# An antibody against a BrnT family toxin, swap by swap

A phenylalanine in a short loop between two strands is the most distinctive residue of this site, and the starting antibody surrounded it with side chains from both variable domains. The target is a BrnT family toxin from unclassified Candidatus Melainabacteria, possibly just one domain of it. All structures and outcomes here were computed, and none came from an assay.

Target sequence: MFYHEFEWDDGNEPKVSIRASLEEVESAFYDRKKKTLRTYFNRYEMYARTGSGRYLFVVYQRKAGGIIRVISVRNMTRNNKRYYRRK

Starting antibody: VH: EVQLVESGAEVKKPGSSVKVSCMASGGTYRSLGASWVRQAPGQGLEWMGGIILPLGTANYAQKFQGRVTITADASTSTVYMELSSLRSEDTAVYYCARLFADDSDDPDGEVTLVWGQGTTVTVSS VL: QSALTQPASLSGSPGQSITISCSGSSSDVDKDSSFSWYQQHPGKAPKLIIYDVNKRPSGVSDRLSGSKSGTTASLTISGLQAEDEADYYCSSGLEGFTEVFGGGTKLTVL

Predicted complex (target, then binder):
């Protein structure tokens, strides 16, 4: 089993926590049906469901050691959900 | 090793359109996205737009919104940029820049950014 | 404003170190922004020299280094050589595979 490590600080926690609890956001990374697009060198856009079943769009960076720094979170749009559900 | 080839130079009249292609070849790769960047004579680099290839979604710089269209054909590994309503100010070299990942499932795998050679578009009467 | 601001030109002598700055506004660039640097010689396509703020692609000299403080990125070239005479552009990658470029810096080696 692989475990994710997250980086939270005053730069990202306030803006993310408005949309979802940090625990809920972290749970989305364990969605086995998630889709992840690498959109820059260390930047990723993830389409995933949380443990509670919410559909989230998550922008994040991968830091040294595979540490995840979440940049932003929002609910999936209808088009995002269509992509998430392909195949 | 991935190489990019852009379509040849074009001479266009004001008011017309141009469509530049950018084909990838060589090696085994997974295409992540592509950007189009132009450079007028003696000027800097100007980002025009980009496309997220797995999604097929393109985003454009506000300056070009409504005049530029970026599309892709996965079967030929080619990305296109079409610019309409050409003016003399559109005279420039048009570069494609494409981001590739190796053909592994490793999300931390290496990525490579490759630039095309540039396509000169001249707009004159 | 969405622009990245660079000095228009800089010069240095062979063997010296020089630093090119790239300052962004808070509207498009934040402290988590990932900066890239490109080198362009006359008549050539741009070449990526720095990505993710401070990483060098394979084949790029270790004389070139990148750093960031807040929303300002810096490119430092140590041991200046004639071949370093070129135009240098910073850029920042944004959401949705979007990007902004700085205005460029012409580096002259005297």
């Amino acid at each position: 089993m692989f475990y994710h490590e997250f980086e939270w600080d005053d730069g990202n926690e306030p803006k993310v926590s408005i949309r979802a609890s940090l625990e809920e956001v972290e749970s989305a990374f364990y969605d086995r049906k998630k889709k992840t697009l690498r959109t820059y060198f260390n930047r990723y856009e993830m389409y995933a469901r949380t443990g509670s079943g919410r559909y989230l769009f998550v922008v994040y960076q991968r830091k040294a050691g595979g540490i995840i720094r979440v940049i932003s979170v929002r609910n999936m749009t209808r088009n995002n959900k269509r992509y998430y559900r392909r195949k | 090793e991935v190489q990019l080839v852009e379509s040849g130079a074009e001479v266009k009249k004001p008011g017309s359109s141009v469509k530049v292609s950018c084909m990838a070849s060589g090696g085994t790769y997974r295409s992540l996205g592509a950007s189009w960047v132009r450079q007028a004579p003696g000027q800097g680099l100007e980002w025009m737009g980009g496309i997220i290839l797995p999604l097929g979604t393109a985003n454009y710089a506000q300056k070009f919104q409504g005049r530029v269209t970026i599309t892709a054909d996965a079967s030929t590994s080619t990305v296109y940029m079409e610019l309409s309503s050409l003016r003399s100010e559109d005279t420039a070299v048009y570069y494609c820049a494409r981001l590739f990942a190796d053909d592994s499932d490793d999300p931390d795998g290496e990525v490579t950014l490759v630039w095309g050679q540039g396509t000169t578009v001249t707009v004159s009467s | 404003q969405s622009a990245l601001t660079q000095p228009a030109s800089l010069s240095g002598s062979p063997g010296q170190s020089i630093t090119i700055s790239c300052s962004g506004s808070s509207s498009d660039v934040d402290k988590d922004s990932s900066f890239s640097w490109y080198q362009q010689h006359p008549g050539k396509a741009p070449k990526l020299i720095i990505y993710d703020v401070n990483k060098r692609p394979s084949g790029v000299s270790d004389r070139l280094s990148g750093s960031k403080s807040g929303t300002t990125a810096s490119l430092t070239i140590s041991g200046l050589q004639a071949e370093d005479e070129a135009d240098y552009y910073c850029s920042s990658g944004l959401e949705g595979f979007t990007e902004v470029f700085g205005g460029g810096t012409k580096l002259t080696v005297l």

Numbering runs sequentially along each chain and follows no antibody scheme. Antibody residues are labelled heavy-chain or light-chain, and all others belong to the target. Each design was compared with the parent, meaning the best design up to that point.

## The strands flanking Phe41

Heavy-chain T57I + P107E + light-chain K31G was predicted to be harmful. Heavy-chain Glu107 kept the proline's backbone hydrogen bond to Arg38 but lost the one to Tyr44. Light-chain Gly31 gave up the lysine's contact with Gly11, and heavy-chain position 57 had no stable contact either way. Removing a positive charge near Arg69 apparently did not compensate.

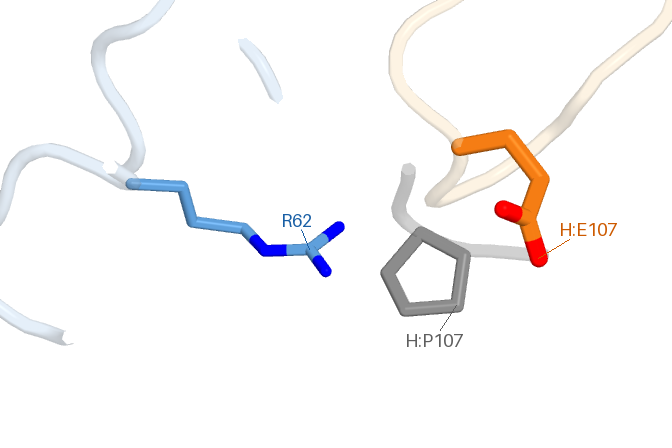
Heavy-chain P107E near target Arg62, with the old side chain gray, the new one orange and the target blue. These views use one predicted model apiece and draw its polar contacts as dashes; only those that persist from model to model count as bonds in the text.

Heavy-chain L32D + L99G + light-chain K31S was predicted to be very harmful, and no reliable binding mode emerged. In the parent, heavy-chain Leu32 lay against Arg38 and heavy-chain Leu99 against Tyr40 and Phe41. Stripping away this nonpolar cover plausibly mattered, although light-chain Lys31, beside Gly11, changed too.

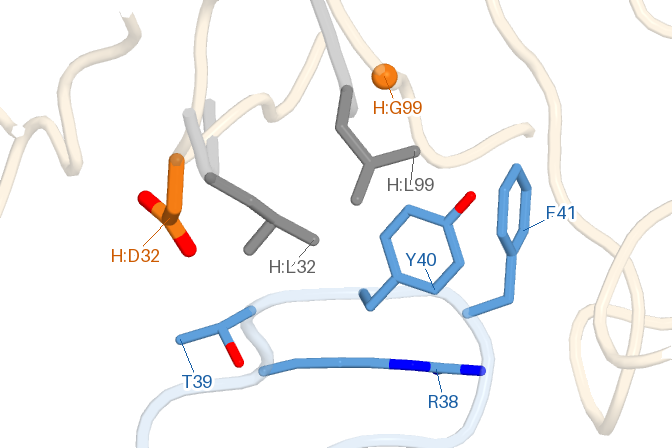
Heavy-chain L32D + L99G, laid onto the parent's pose, with target Arg38, Tyr40 and Phe41.

Heavy-chain P54K + P107L + light-chain G93Y was predicted to be helpful and became the parent. Light-chain Gly93 had only grazed Tyr40 and Arg43, whereas tyrosine rested against both and hydrogen-bonded to Thr39, including its backbone. Heavy-chain Leu107 added side-chain contact with Thr36 and Tyr44, while heavy-chain Lys54 touched Leu37 as proline had. Filling unused space probably helped, but no single swap can take the credit.

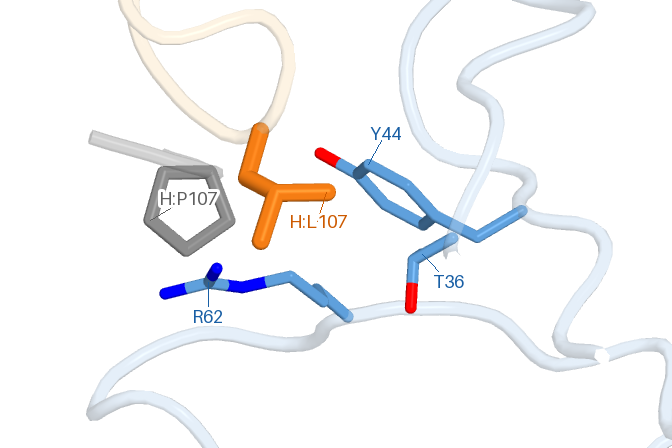
Heavy-chain P107L with target Thr36, Tyr44 and Arg62.

For heavy-chain A101V + T112M + light-chain S34D, the prediction was again helpful, and all were carried forward. In CDR-L1, light-chain Asp34 formed a salt bridge with Arg43, which serine had merely brushed. Neither heavy-chain position made a steady contact, so any contribution from them was probably indirect. Heavy-chain Leu107 also gained a backbone hydrogen bond to Arg62.

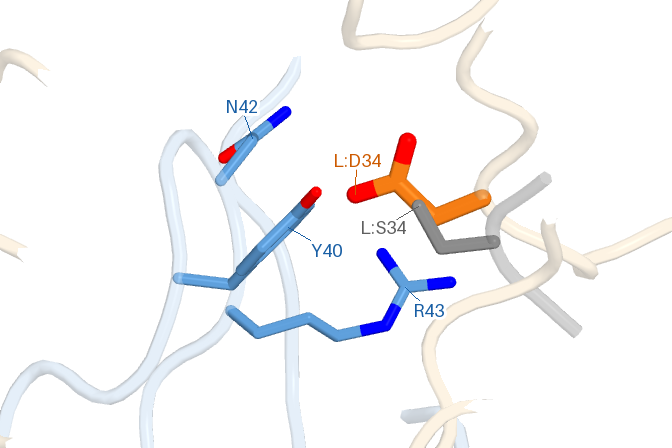
Light-chain S34D with target Tyr40, Asn42 and Arg43.

## CDR-L1 and the Tyr40 loop

Light-chain D32E + D34I + G96R was predicted to be harmful. Light-chain Glu32 kept the aspartate's salt bridge to Arg69 but not to Lys15. Light-chain Ile34 touched Tyr40 and Arg43 but could not pair with the arginine's charge, and light-chain Arg96 brought a positive charge close to Arg74. Each swap appeared to worsen the fit to this basic surface.

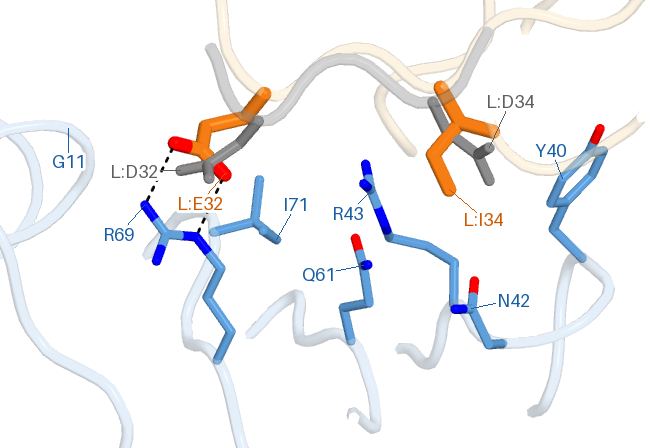
Light-chain D32E + D34I with target Tyr40, Arg43, Arg69 and Ile71.

Heavy-chain L107I + light-chain S36P + Y51E came out as very harmful in the prediction. Heavy-chain Ile107 kept most of leucine's contacts. Light-chain Pro36, lacking a hydroxyl, lost the hydrogen bond to Tyr40, while light-chain Glu51 put a charge against Phe41 where an aromatic framework residue had been. The light-chain swaps seemed the likelier cause, and CDR-L1 also lost its salt bridges to Lys15.

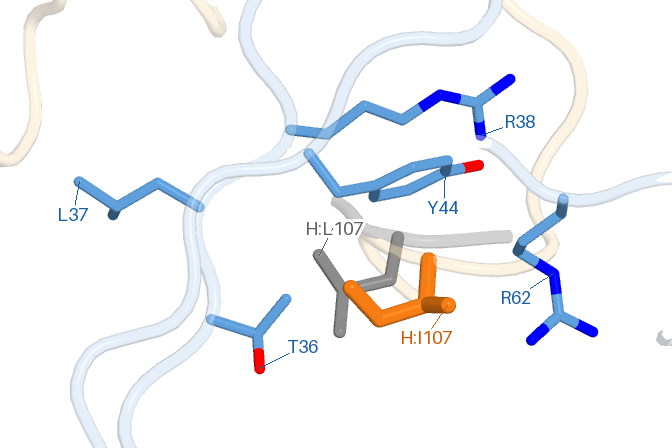
Heavy-chain L107I with target Thr36, Arg38, Tyr44 and Arg62.

Heavy-chain D106S + light-chain D32E + D52A was predicted to be harmful. Heavy-chain Ser106 lost a backbone hydrogen bond to Arg38, and light-chain Ala52 lost faint contact with Asn42 and Gln61. Light-chain Glu32 again missed Lys15, suggesting that side-chain length mattered there as well as charge.

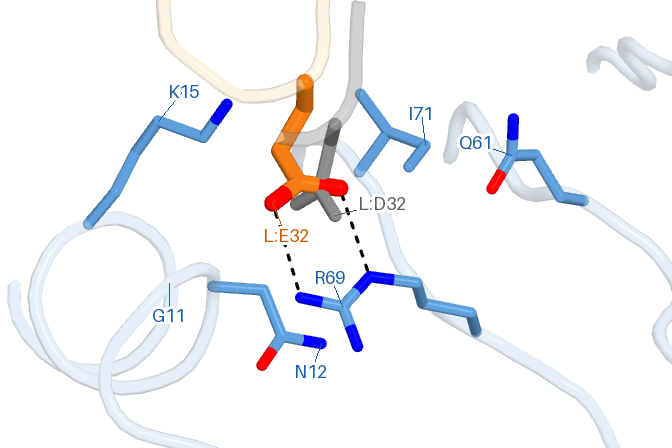
Light-chain D32E with target Lys15, Arg69 and Ile71.

## CDR-L3 and the Thr39 patch

The prediction for heavy-chain I52N + light-chain G96S was helpful, making this design the parent. Light-chain Ser96 kept glycine's backbone hydrogen bond to Glu45 and added one through its hydroxyl. Heavy-chain Asn52, in CDR-H2, only skimmed Thr39, which isoleucine had leaned against. The new hydrogen bond was the more obvious explanation, though the swaps were not tested separately.

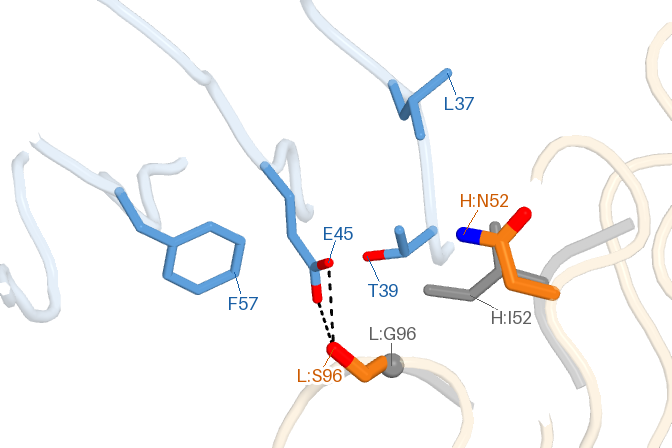
Light-chain G96S and heavy-chain I52N with target Leu37, Thr39 and Glu45.

Heavy-chain G109R + light-chain Y93L + E95R was predicted to be severely harmful, leaving the complex without a dependable structure. The parent's heavy-chain Gly109 had bonded to Arg38 through its backbone, and light-chain Glu95 had paired with Arg74. Arginines at these positions would probably face like charges, and light-chain Leu93 had no hydroxyl to offer Thr39.

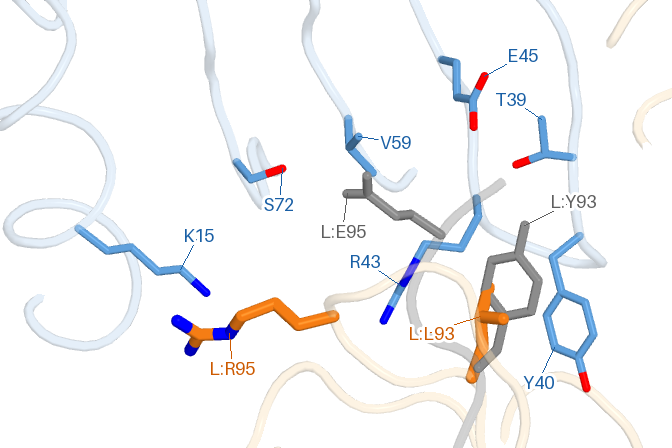
Light-chain Y93L + E95R with target Thr39, Tyr40, Arg43 and Glu45.

Heavy-chain L107F + light-chain E95P was also predicted to be very harmful, with the antibody's placement uncertain. Proline removed the charge that had paired with Arg74 and may have distorted CDR-L3. Phenylalanine may have been too bulky for leucine's place against Thr36 and Tyr44.

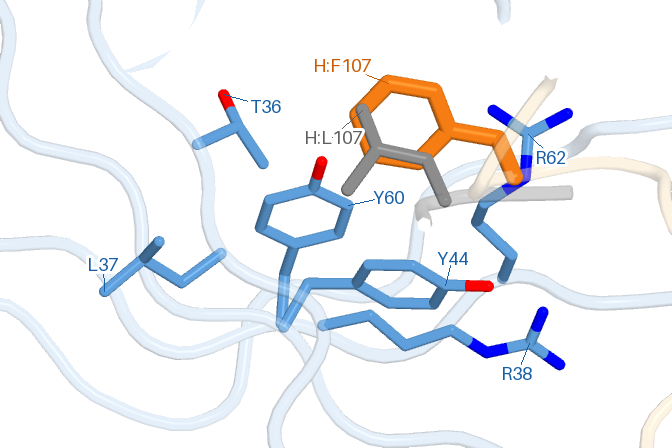
Heavy-chain L107F with target Thr36, Tyr44 and Arg62.

Light-chain D52P + Y93T + F97D proved very harmful in the prediction. Light-chain Thr93 lost the tyrosine's contacts, and light-chain Asp97 replaced a ring against Thr39 with a negative charge near Glu45. Possibly through that repulsion, light-chain Ser96 let go of Glu45. Light-chain Pro52 traded a hydrogen bond to Asn42 for contact with Tyr40.

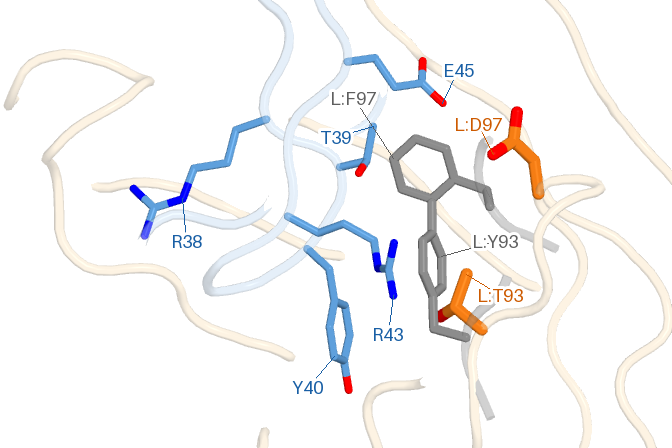
Light-chain Y93T + F97D with target Thr39, Tyr40, Arg43 and Glu45.

Heavy-chain V111Y + light-chain Y51D + Y93L was predicted to be strongly harmful and gave no trustworthy pose. Heavy-chain Val111 and light-chain Tyr51 had both bordered Phe41, so the swaps plausibly crowded that ring and set a charge beside it. Light-chain Tyr93's hydrogen bonding to Thr39 was removed as well.

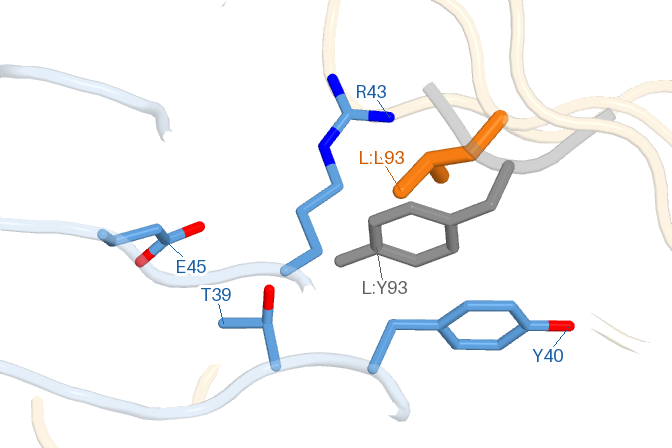
Light-chain Y93L with target Thr39, Tyr40 and Arg43.

## The basic residues facing the light chain

Light-chain K31H + D32Y was predicted to be harmful. Neither new residue held a steady contact. Light-chain Lys31 had only grazed Gly11, but light-chain Asp32 had bridged Lys15 and Arg69 and touched Ile71, so its loss was probably the greater cost. Light-chain Asp28 took over pairing with Lys15, apparently without making up the difference.

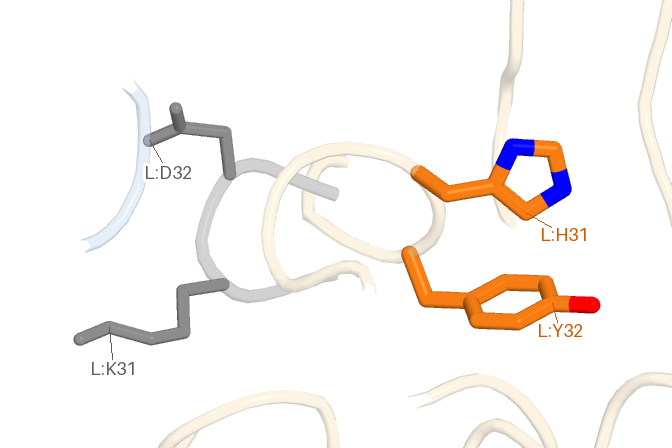
Light-chain K31H + D32Y, with the old antibody laid onto the new pose and no target residue near enough to draw.

With light-chain Y93D + E95N + F97L, the predicted effect was very harmful. Light-chain Asp93 gained a salt bridge to Arg43 but abandoned Thr39 and Tyr40. Neutral light-chain Asn95 lost Arg74, and light-chain Leu97 no longer rested on Thr39. A new charge pair seemed a poor substitute for the loop's close fit.

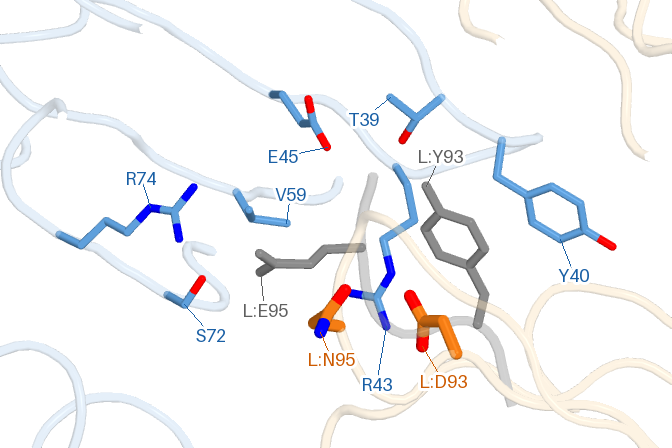
Light-chain Y93D + E95N with target Thr39, Tyr40, Arg43 and Arg74.

Heavy-chain V101A + light-chain Y93M + S96G was predicted to be very harmful. Two swaps restored starting residues, costing a marginal contact with Arg38 and the hydroxyl bond to Glu45. Light-chain Met93 still reached Tyr40 but neither Thr39 nor Arg43, which suggested that nonpolar bulk alone could not stand in for tyrosine.

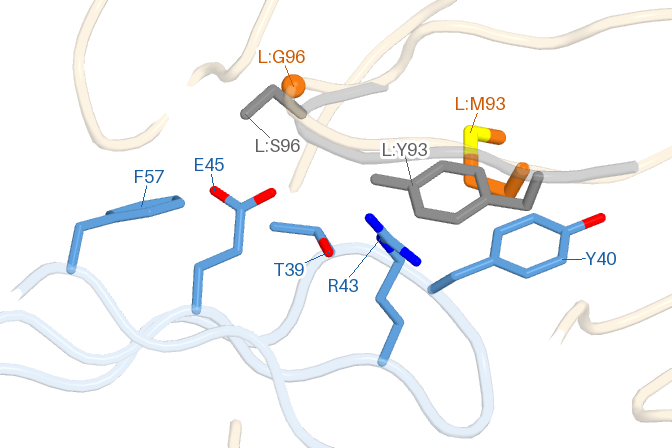
Light-chain Y93M + S96G with target Thr39, Tyr40, Arg43 and Glu45.

Heavy-chain L113T + light-chain S96R was harmful according to the prediction. Heavy-chain Thr113 still touched Phe41, as leucine had. Light-chain Arg96 reached Phe57 but lost serine's side-chain hydrogen bond to Glu45. It formed no salt bridge with that glutamate and again lay near Arg74, where repulsion was plausible.

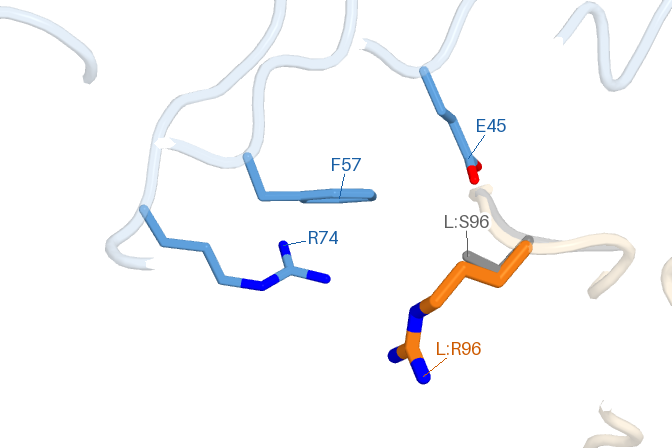
Light-chain S96R with target Glu45, Phe57 and Arg74.

## CDR-H3 along Arg38 and Arg62

Heavy-chain L107E + light-chain D30Y + S33W was predicted to be harmful. Heavy-chain Glu107 still touched Thr36 and Tyr44, but it lost the backbone bond to Arg38 and made no salt bridge with the nearby arginines. Light-chain Tyr30 gave up a salt bridge to Lys15, and light-chain Trp33 came no closer to engaging Arg43 than serine had.

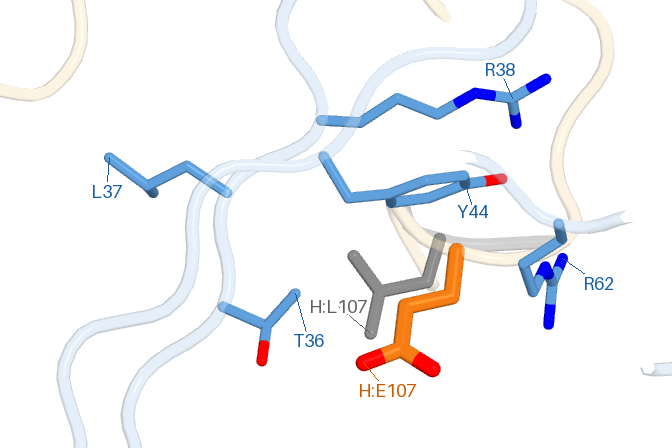
Heavy-chain L107E with target Thr36, Arg38, Tyr44 and Arg62.

Heavy-chain D108Y + G109I was predicted to be highly harmful. Heavy-chain Tyr108 lost the salt bridge to Arg62, and heavy-chain Ile109 lost glycine's backbone bond to Arg38. Neighboring contacts with Arg38 and Thr36 disappeared too, suggesting that the loop's shape depended on the aspartate, the flexible glycine or both.

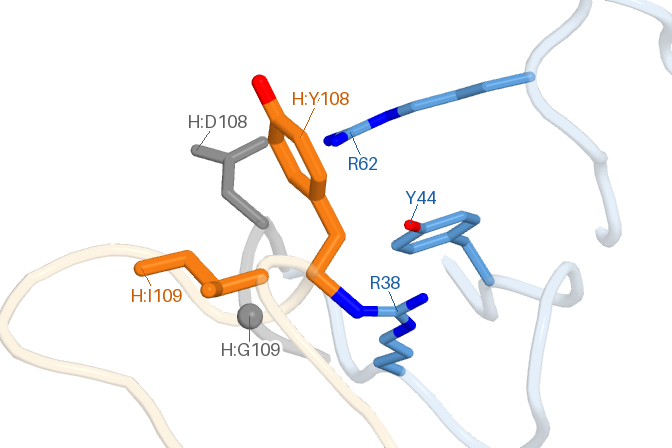
Heavy-chain D108Y + G109I with target Arg38, Tyr44 and Arg62.

## The complete interface

The best design carried heavy-chain I52N + P54K + A101V + P107L + T112M and light-chain S34D + G93Y + G96S. It was predicted to bind far better than the starting antibody, with a confidently modelled interface.

Final sequence: VH: EVQLVESGAEVKKPGSSVKVSCMASGGTYRSLGASWVRQAPGQGLEWMGGINLKLGTANYAQKFQGRVTITADASTSTVYMELSSLRSEDTAVYYCARLFVDDSDDLDGEVMLVWGQGTTVTVSS VL: QSALTQPASLSGSPGQSITISCSGSSSDVDKDSDFSWYQQHPGKAPKLIIYDVNKRPSGVSDRLSGSKSGTTASLTISGLQAEDEADYYCSSYLESFTEVFGGGTKLTVL

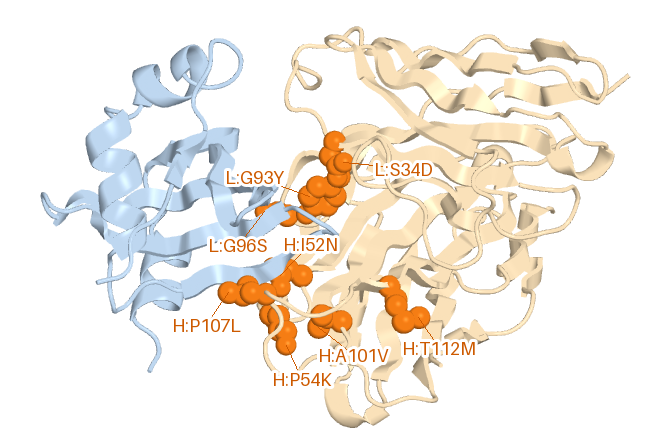
The final complex, with the target pale blue, the antibody pale orange and side chains differing from the start as orange spheres.

Because swaps always came in groups, the preferences at individual positions are inferences. Around Phe41, the predictions favored a nonpolar lining of heavy-chain Leu99, Val111 and Leu113 and light-chain Leu48 and Tyr51, with light-chain Ser36 hydrogen-bonding to Tyr40. Along Thr36 to Arg38, they favored leucines at heavy-chain positions 32 and 107, with heavy-chain Gly109 placing its backbone against Arg38.

At Thr39, the predictions favored light-chain Tyr93, with both a ring and a hydroxyl, supported by light-chain Phe97. Every design that replaced this tyrosine fared much worse. Glu45 was best served by a small hydrogen-bond donor, light-chain Ser96.

The basic rim favored well-placed acids: light-chain Asp30 and Asp32 for Lys15, the latter also for Arg69, light-chain Glu95 for Arg74, and heavy-chain Asp108 for Arg62. Light-chain Asp34 was less certain, since its salt bridge to Arg43 did not persist in the final model. The predictions argued against acids beside Phe41 or Glu45, positive charges near Arg74, a longer side chain at light-chain position 32, and bulky replacements at heavy-chain positions 108 and 109.